# Fitting a minibinder to the helices of a DUF4398 protein

The binder covers a helical surface of a DUF4398 domain-containing protein from Leptospirillum ferriphilum, where alanines and larger nonpolar side chains mix with polar ones. All structures and outcomes here are computed, and none is measured in an assay.

Target: MGEVCRRGGVLLSMILLIFSGCAQTESLAGNHQAARLDFQRQGKELEKKAFRDSARSEHIKAALLYSDAATLLLKAAQESSLLGNTVRVERETRLAAHDFVKASDESLKAGDFGSSQ

Starting binder, 69 residues: MKTEKEVTEEAKEEALKVARKNGLELAEARFVAFQIVMELSKNFSLATQGRILKAVLNYIDEVYEEEAK

Computed backbone of the complex, before any changes:
Amino acid sequence: MGEVCRRGGVLLSMILLIFSGCAQTESLAGNHQAARLDFQRQGKELEKKAFRDSARSEHIKAALLYSDAATLLLKAAQESSLLGNTVRVERETRLAAHDFVKASDESLKAGDFGSSQ
Amino acid sequence: MKTEKEVTEEAKEEALKVARKNGLELAEARFVAFQIVMELSKNFSLATQGRILKAVLNYIDEVYEEEAK
Repeated sequence: MGEVCRRGGVLLSMILLIFSGCAQTESLAGNHQAARLDFQRQGKELEKKAFRDSARSEHIKAALLYSDAATLLLKAAQESSLLGNTVRVERETRLAAHDFVKASDESLKAGDFGSSQ
Repeated sequence: MKTEKEVTEEAKEEALKVARKNGLELAEARFVAFQIVMELSKNFSLATQGRILKAVLNYIDEVYEEEAK
């Protein structure tokens, strides 16, 4: 019963993203560009912190920071979609996926928190 | 609780369904697939979420490559 509502919520989010592309022709385009750049900047800062924590063998901390960086880059991709910039959506989504894979790799490096490797 | 395999297959199915319903290009389909994976796998470890994400994104890439033939 509640599973259908949750699936509907995911679909509505994607539908809103597509329809928001139409809305980017409004006077708010400058705000979306500023938000995109800020999310990208924040994501890059977290990537740097995660790299340093990984170099110090603080792999749990690095994993969480890479996961947060991935989330910020997905938010940047959403802003790029609202701007109608498909090239940036592709690039920011790839960066987000890369950071999330690094988060997964760092979680595995933390040792026996998962079952196997 | 759903297994890693069940969540992976569910995410593939839902992502492709949304992509086809809305006529999404590959970049948009990957974005939607990522969001679906994050939602369906939120209670798993990061290691498991990463495996699911890789599998789902590879699947979407393969489907779009095959359809381009």

Each mutant carries a pair of replacements in the binder and is compared with the baseline, the best design so far.

## 1. What do F34M and L46I do?

Result: Predicted binding is about the same, so the baseline stays. In the binder's second helix, M34 keeps the phenylalanine's contacts with target L74, A96, A97 and F100. In its third helix, I46 still touches target A63 but trades S67 and F100 for A103 and S107. Both sites seem to tolerate these nonpolar alternatives.

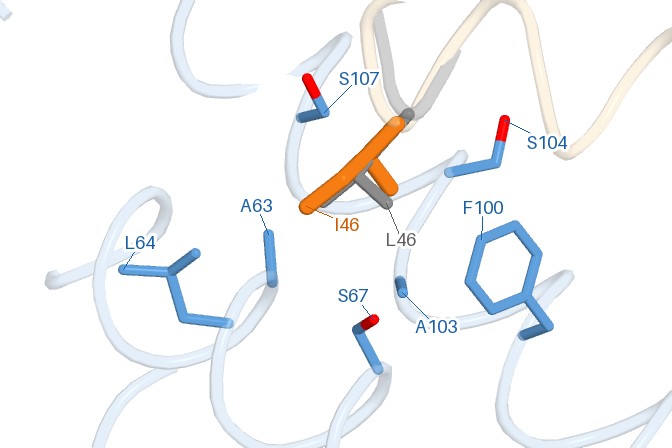
L46I near target A63, F100 and S107, with the old side chain gray, the new one orange and target residues blue. Dashes in these pictures mark polar contacts in a single prediction; the discussion ignores those that don't recur across predictions.

## 2. How do A27E and M38N fare?

Result: The mutant scores below the baseline and cannot be placed confidently. Both sites are in the second helix, where A27 lies against target E90 and M38 against target F100. A glutamate may repel E90, while a short, polar asparagine is probably a poor cover for an aromatic ring.

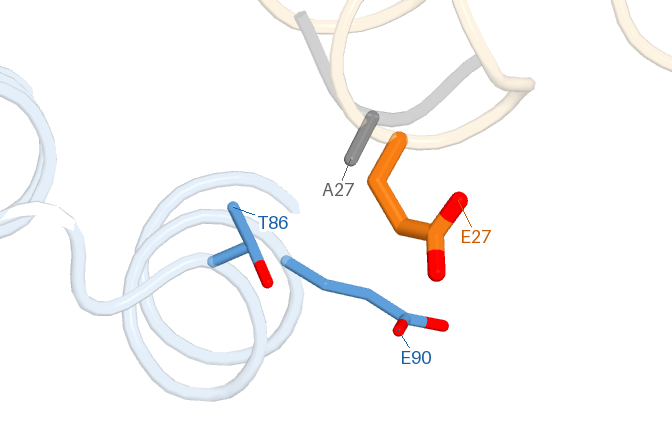
A27E with target T86 and E90.

## 3. What about N22V with L24Y?

Result: This pair is expected to hurt, and its pose is uncertain. N22, in the first helix, only grazes target I15, and L24, in the following loop, grazes target I18. Such light contacts do not explain the loss.

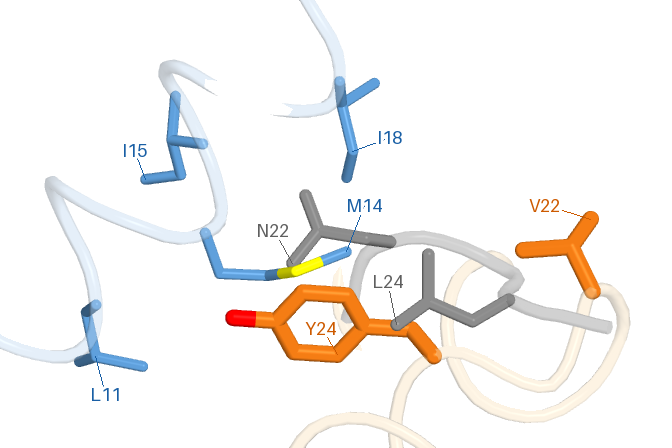
N22V and L24Y, laid onto the earlier pose, near target I15 and I18.

## 4. What happens with E28H and M38L?

Result: The mutant is predicted to bind better and becomes the baseline. E28, in the second helix, has no steady partner, whereas H28 rests against target I18 and V89 and hydrogen-bonds to S81. L38 keeps the methionine's contact with target F100. The new contacts suggest that histidine contributes, although it is not tested alone.

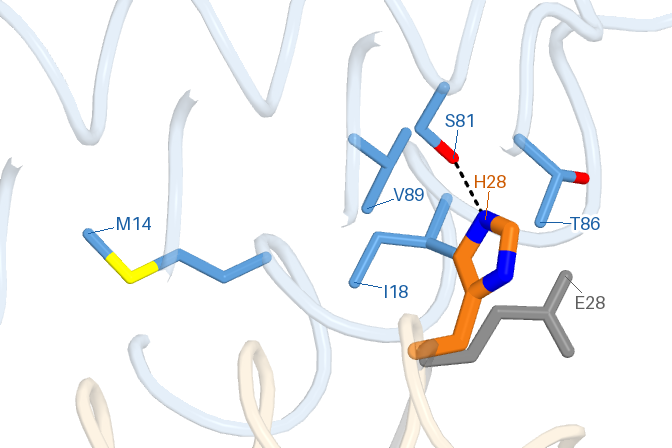
E28H among target I18, S81 and V89.

## 5. How does the binder take F34Y and E39W?

Result: The modelled interaction gets much weaker, with no reliable pose. F34 sits among target L74, A96, A97 and F100, a nonpolar patch that may leave a tyrosine hydroxyl unpaired. E39, further along the helix, has no lasting target contact, but the bulk of tryptophan could also be responsible.

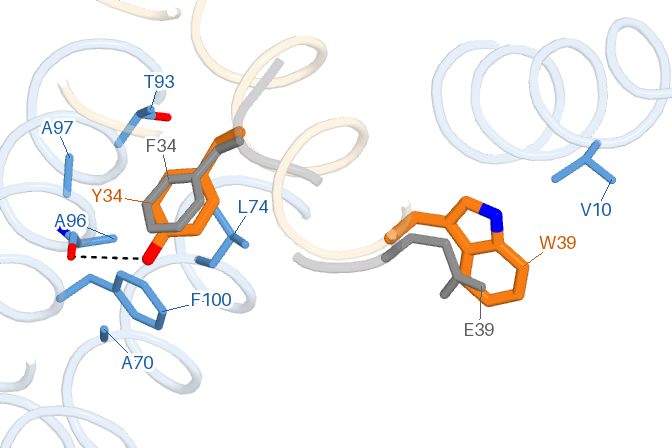
F34Y and E39W near target L74, A96, A97 and F100.

## 6. What follows from Q35E and L57V?

Result: The mutant is expected to be a far weaker binder, and its placement is unresolved. Q35, in the second helix, leans on target M14, while L57, in the third, brushes target A97. Charge beside a methionine may be costly, and the shorter valine may support the binder's own fold less well.

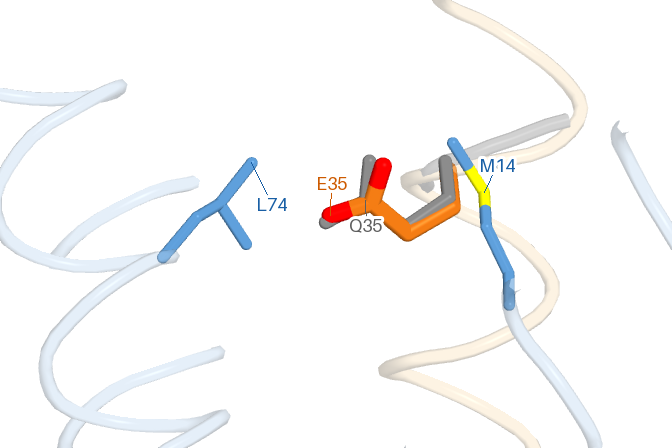
Q35E with target M14 and L74.

## 7. What is the effect of L38N and E39D?

Result: The pair scores far below the baseline and yields no trustworthy pose. L38 covers target F100, while its neighbour E39 has no steady partner. Both mutants containing N38 lose ground, which suggests that this site needs a nonpolar side chain. Asparagine and aspartate also tend to destabilize helices.

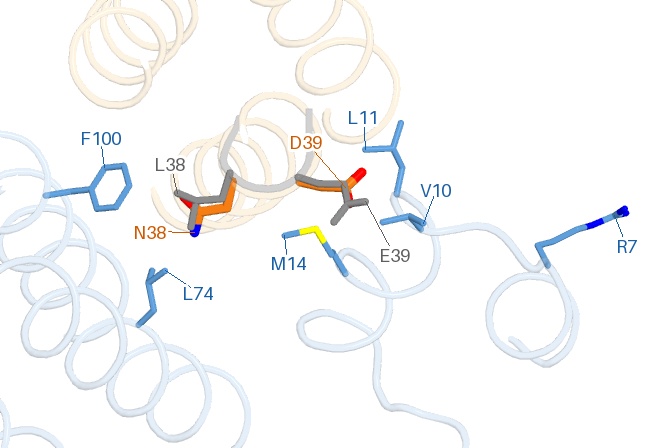
L38N and E39D near target R7, M14 and F100.

## 8. How do A27E and H28F compare with the baseline?

Result: They are predicted to bind worse. A27 contacts target V89 and E90, but E27 keeps only the like-charged E90. F28 lies against target S81, T86 and V89, losing the histidine's contact with I18 and its hydrogen bond to S81. Either charge repulsion or the missing bond could account for the decline.

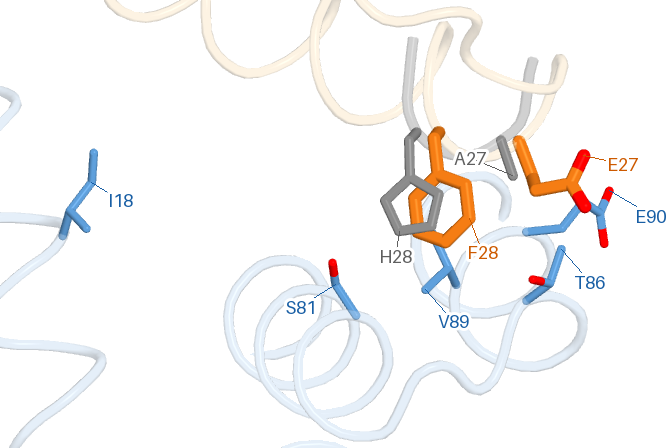
A27E and H28F beside target S81, V89 and E90.

## 9. What comes of F31A and Q35L?

Result: These replacements are expected to hurt badly, and the pose becomes uncertain. F31, in the second helix, spans target I18, L74, A77 and Q78, a space that alanine is probably too small to fill. Leucine might suit target M14, the partner of Q35, but its effect cannot be separated.

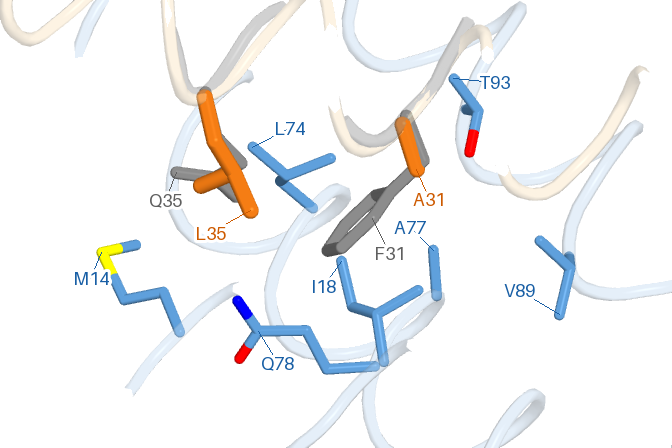
F31A and Q35L near target M14, L74, A77 and Q78.

## 10. Where do L40W and A47I leave the design?

Result: The modelled interaction gets weaker. L40, in the second helix, just reaches target R7, and W40 finds no steady partner. In the third helix, I47 keeps the alanine's backbone hydrogen bond to target S104 and its contact with L108, and adds S107. The contacts offer no clear reason for the loss.

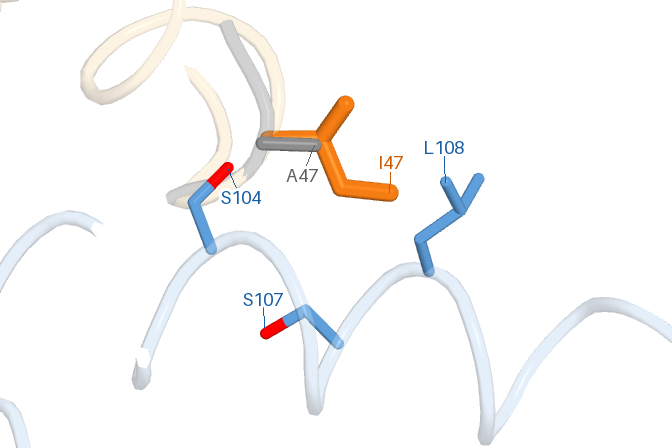
A47I with target S104, S107 and L108.

## 11. What do G50H and K54F bring?

Result: The mutant is predicted to bind much worse, without a dependable pose. In the third helix, G50 lightly touches target F100 and S104, and K54 rests on target V101. Glycine lets helices approach closely, so rings at these sites may crowd the interface.

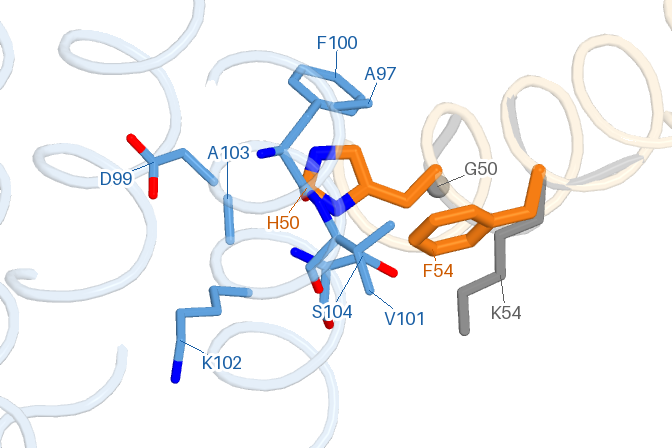
G50H and K54F, laid onto the earlier pose, near target F100, V101 and S104.

## 12. How does F31L with K54P perform?

Result: It is expected to be a far stronger binder and becomes the baseline. L31 keeps target A77 and gains V89, giving up the phenylalanine's contacts with I18, L74 and Q78. P54 only skims target V101, where lysine packs. Leucine may fit its niche better, or proline may reshape the third helix, but the contacts do not explain so large a gain.

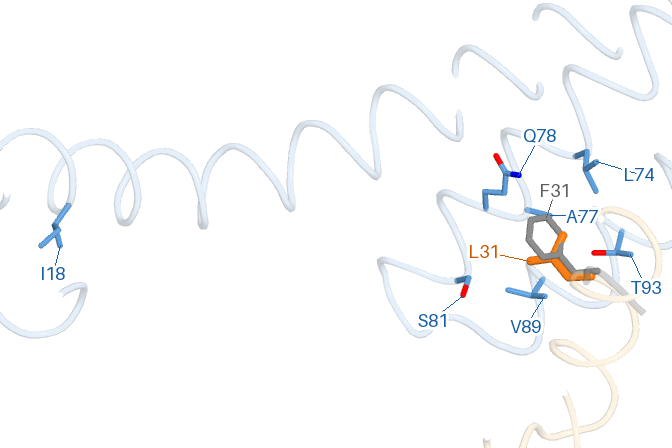
F31L among target L74, A77, Q78 and V89.

## 13. What happens with H28V and A47P?

Result: The mutant scores far below the baseline, and its position on the target is unclear. The side chain of valine cannot reproduce the hydrogen bond from H28 to target S81. A47 touches target L108 and bonds to S104 through its backbone, an arrangement that proline, lacking an amide hydrogen, may disrupt.

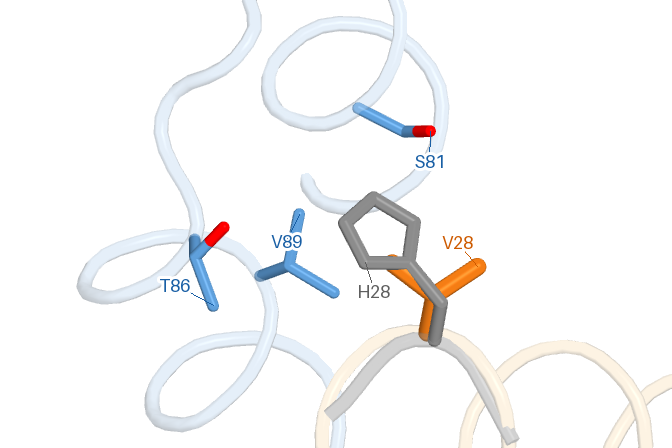
H28V, laid onto the earlier pose, with target S81, T86 and V89.

## 14. What about H28L and Q35N?

Result: The modelled interaction gets far weaker, and the binder adopts a different pose. L28 meets target Q78, and the histidine's bond to S81 is gone. Q35 grazes target Q78 in the baseline, whereas N35 lies against target R94. Every mutant that removes H28 declines, which hints that its hydrogen bond helps position the binder.

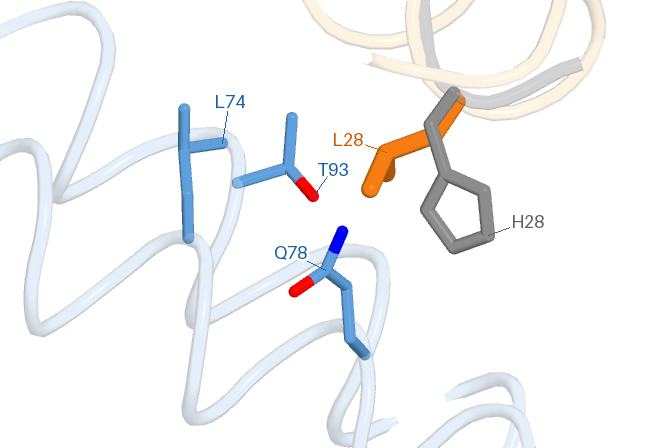
H28L near target L74, Q78 and T93, with the old binder laid onto the new pose.

## 15. How do T48I and Q49R fare?

Result: The pair is expected to help and becomes the baseline. In the third helix, neither T48 nor I48 holds a steady target contact, while R49 packs against target F100 as glutamine does. Arginine can form a cation–π interaction with an aromatic ring, but the unchanged contacts leave the cause open.

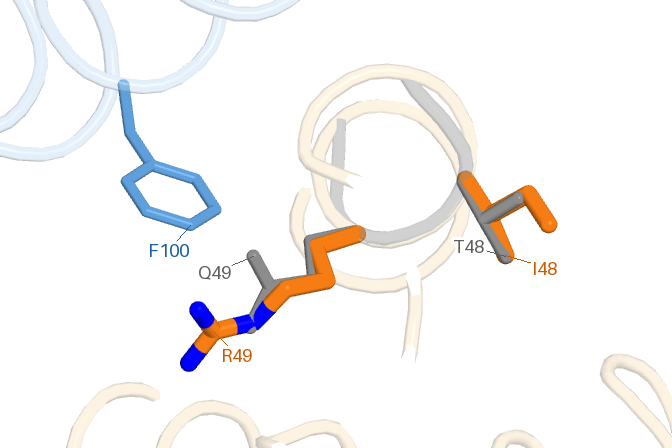
T48I and Q49R with target F100, the old binder laid onto the new pose.

## 16. What do R49T and L53F do?

Result: The mutant is predicted to bind far worse, and no convincing pose emerges. R49 lies on target F100, and L53, a helical turn away, contacts target A97 and F100. Threonine may be too short to reach the ring, and phenylalanine too large for the leucine's space.

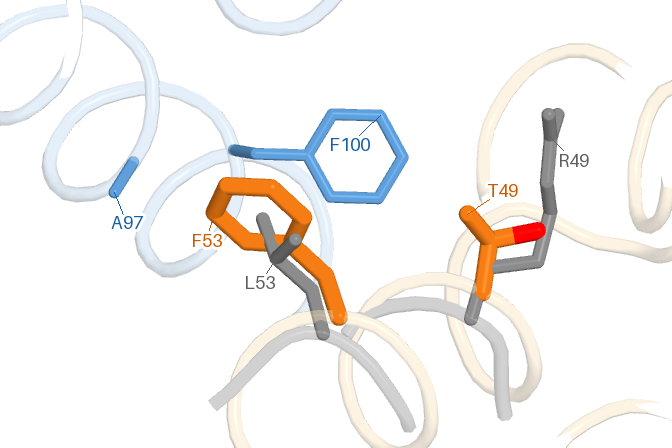
R49T and L53F with target A97 and F100.

## Which design comes out best?

The baseline from mutant 15 carries E28H, F31L, M38L, T48I, Q49R and K54P. It is predicted to bind far better than the starting design, with a confidently modelled interface.

Final binder: MKTEKEVTEEAKEEALKVARKNGLELAHARLVAFQIVLELSKNFSLAIRGRILPAVLNYIDEVYEEEAK

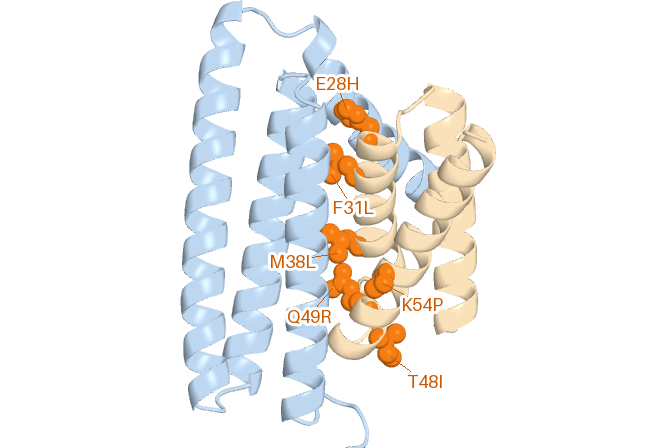
The final complex, with the target pale blue, the binder pale orange and side chains that differ from the start as orange spheres.

## What does this target want from a binder?

Because replacements come in pairs, preferences at single positions are inferences. The predictions favor enclosing target F100 with nonpolar binder residues F34, L38, L46 and L53, alongside the long side chain of R49. Methionine at 34 with isoleucine at 46 appears tolerated.

Nearby, they favor leucine at binder position 31, which in the final model touches target L74, A77, Q78 and V89, and histidine at 28, bonded to target S81. Small residues suit binder positions 27, 47 and 50, with the backbone at 46 and 47 bonding to target S104. P54, on target V101, is favored together with L31. At the edges, binder E10 forms a salt bridge with target R7, and binder E25 hydrogen-bonds to target T86.

The predictions argue against an acid facing target E90, asparagine at binder position 38, alanine at 31, proline at 47 and nonpolar substitutes for H28. They also discourage tyrosine at 34 and new rings at 50, 53 or 54.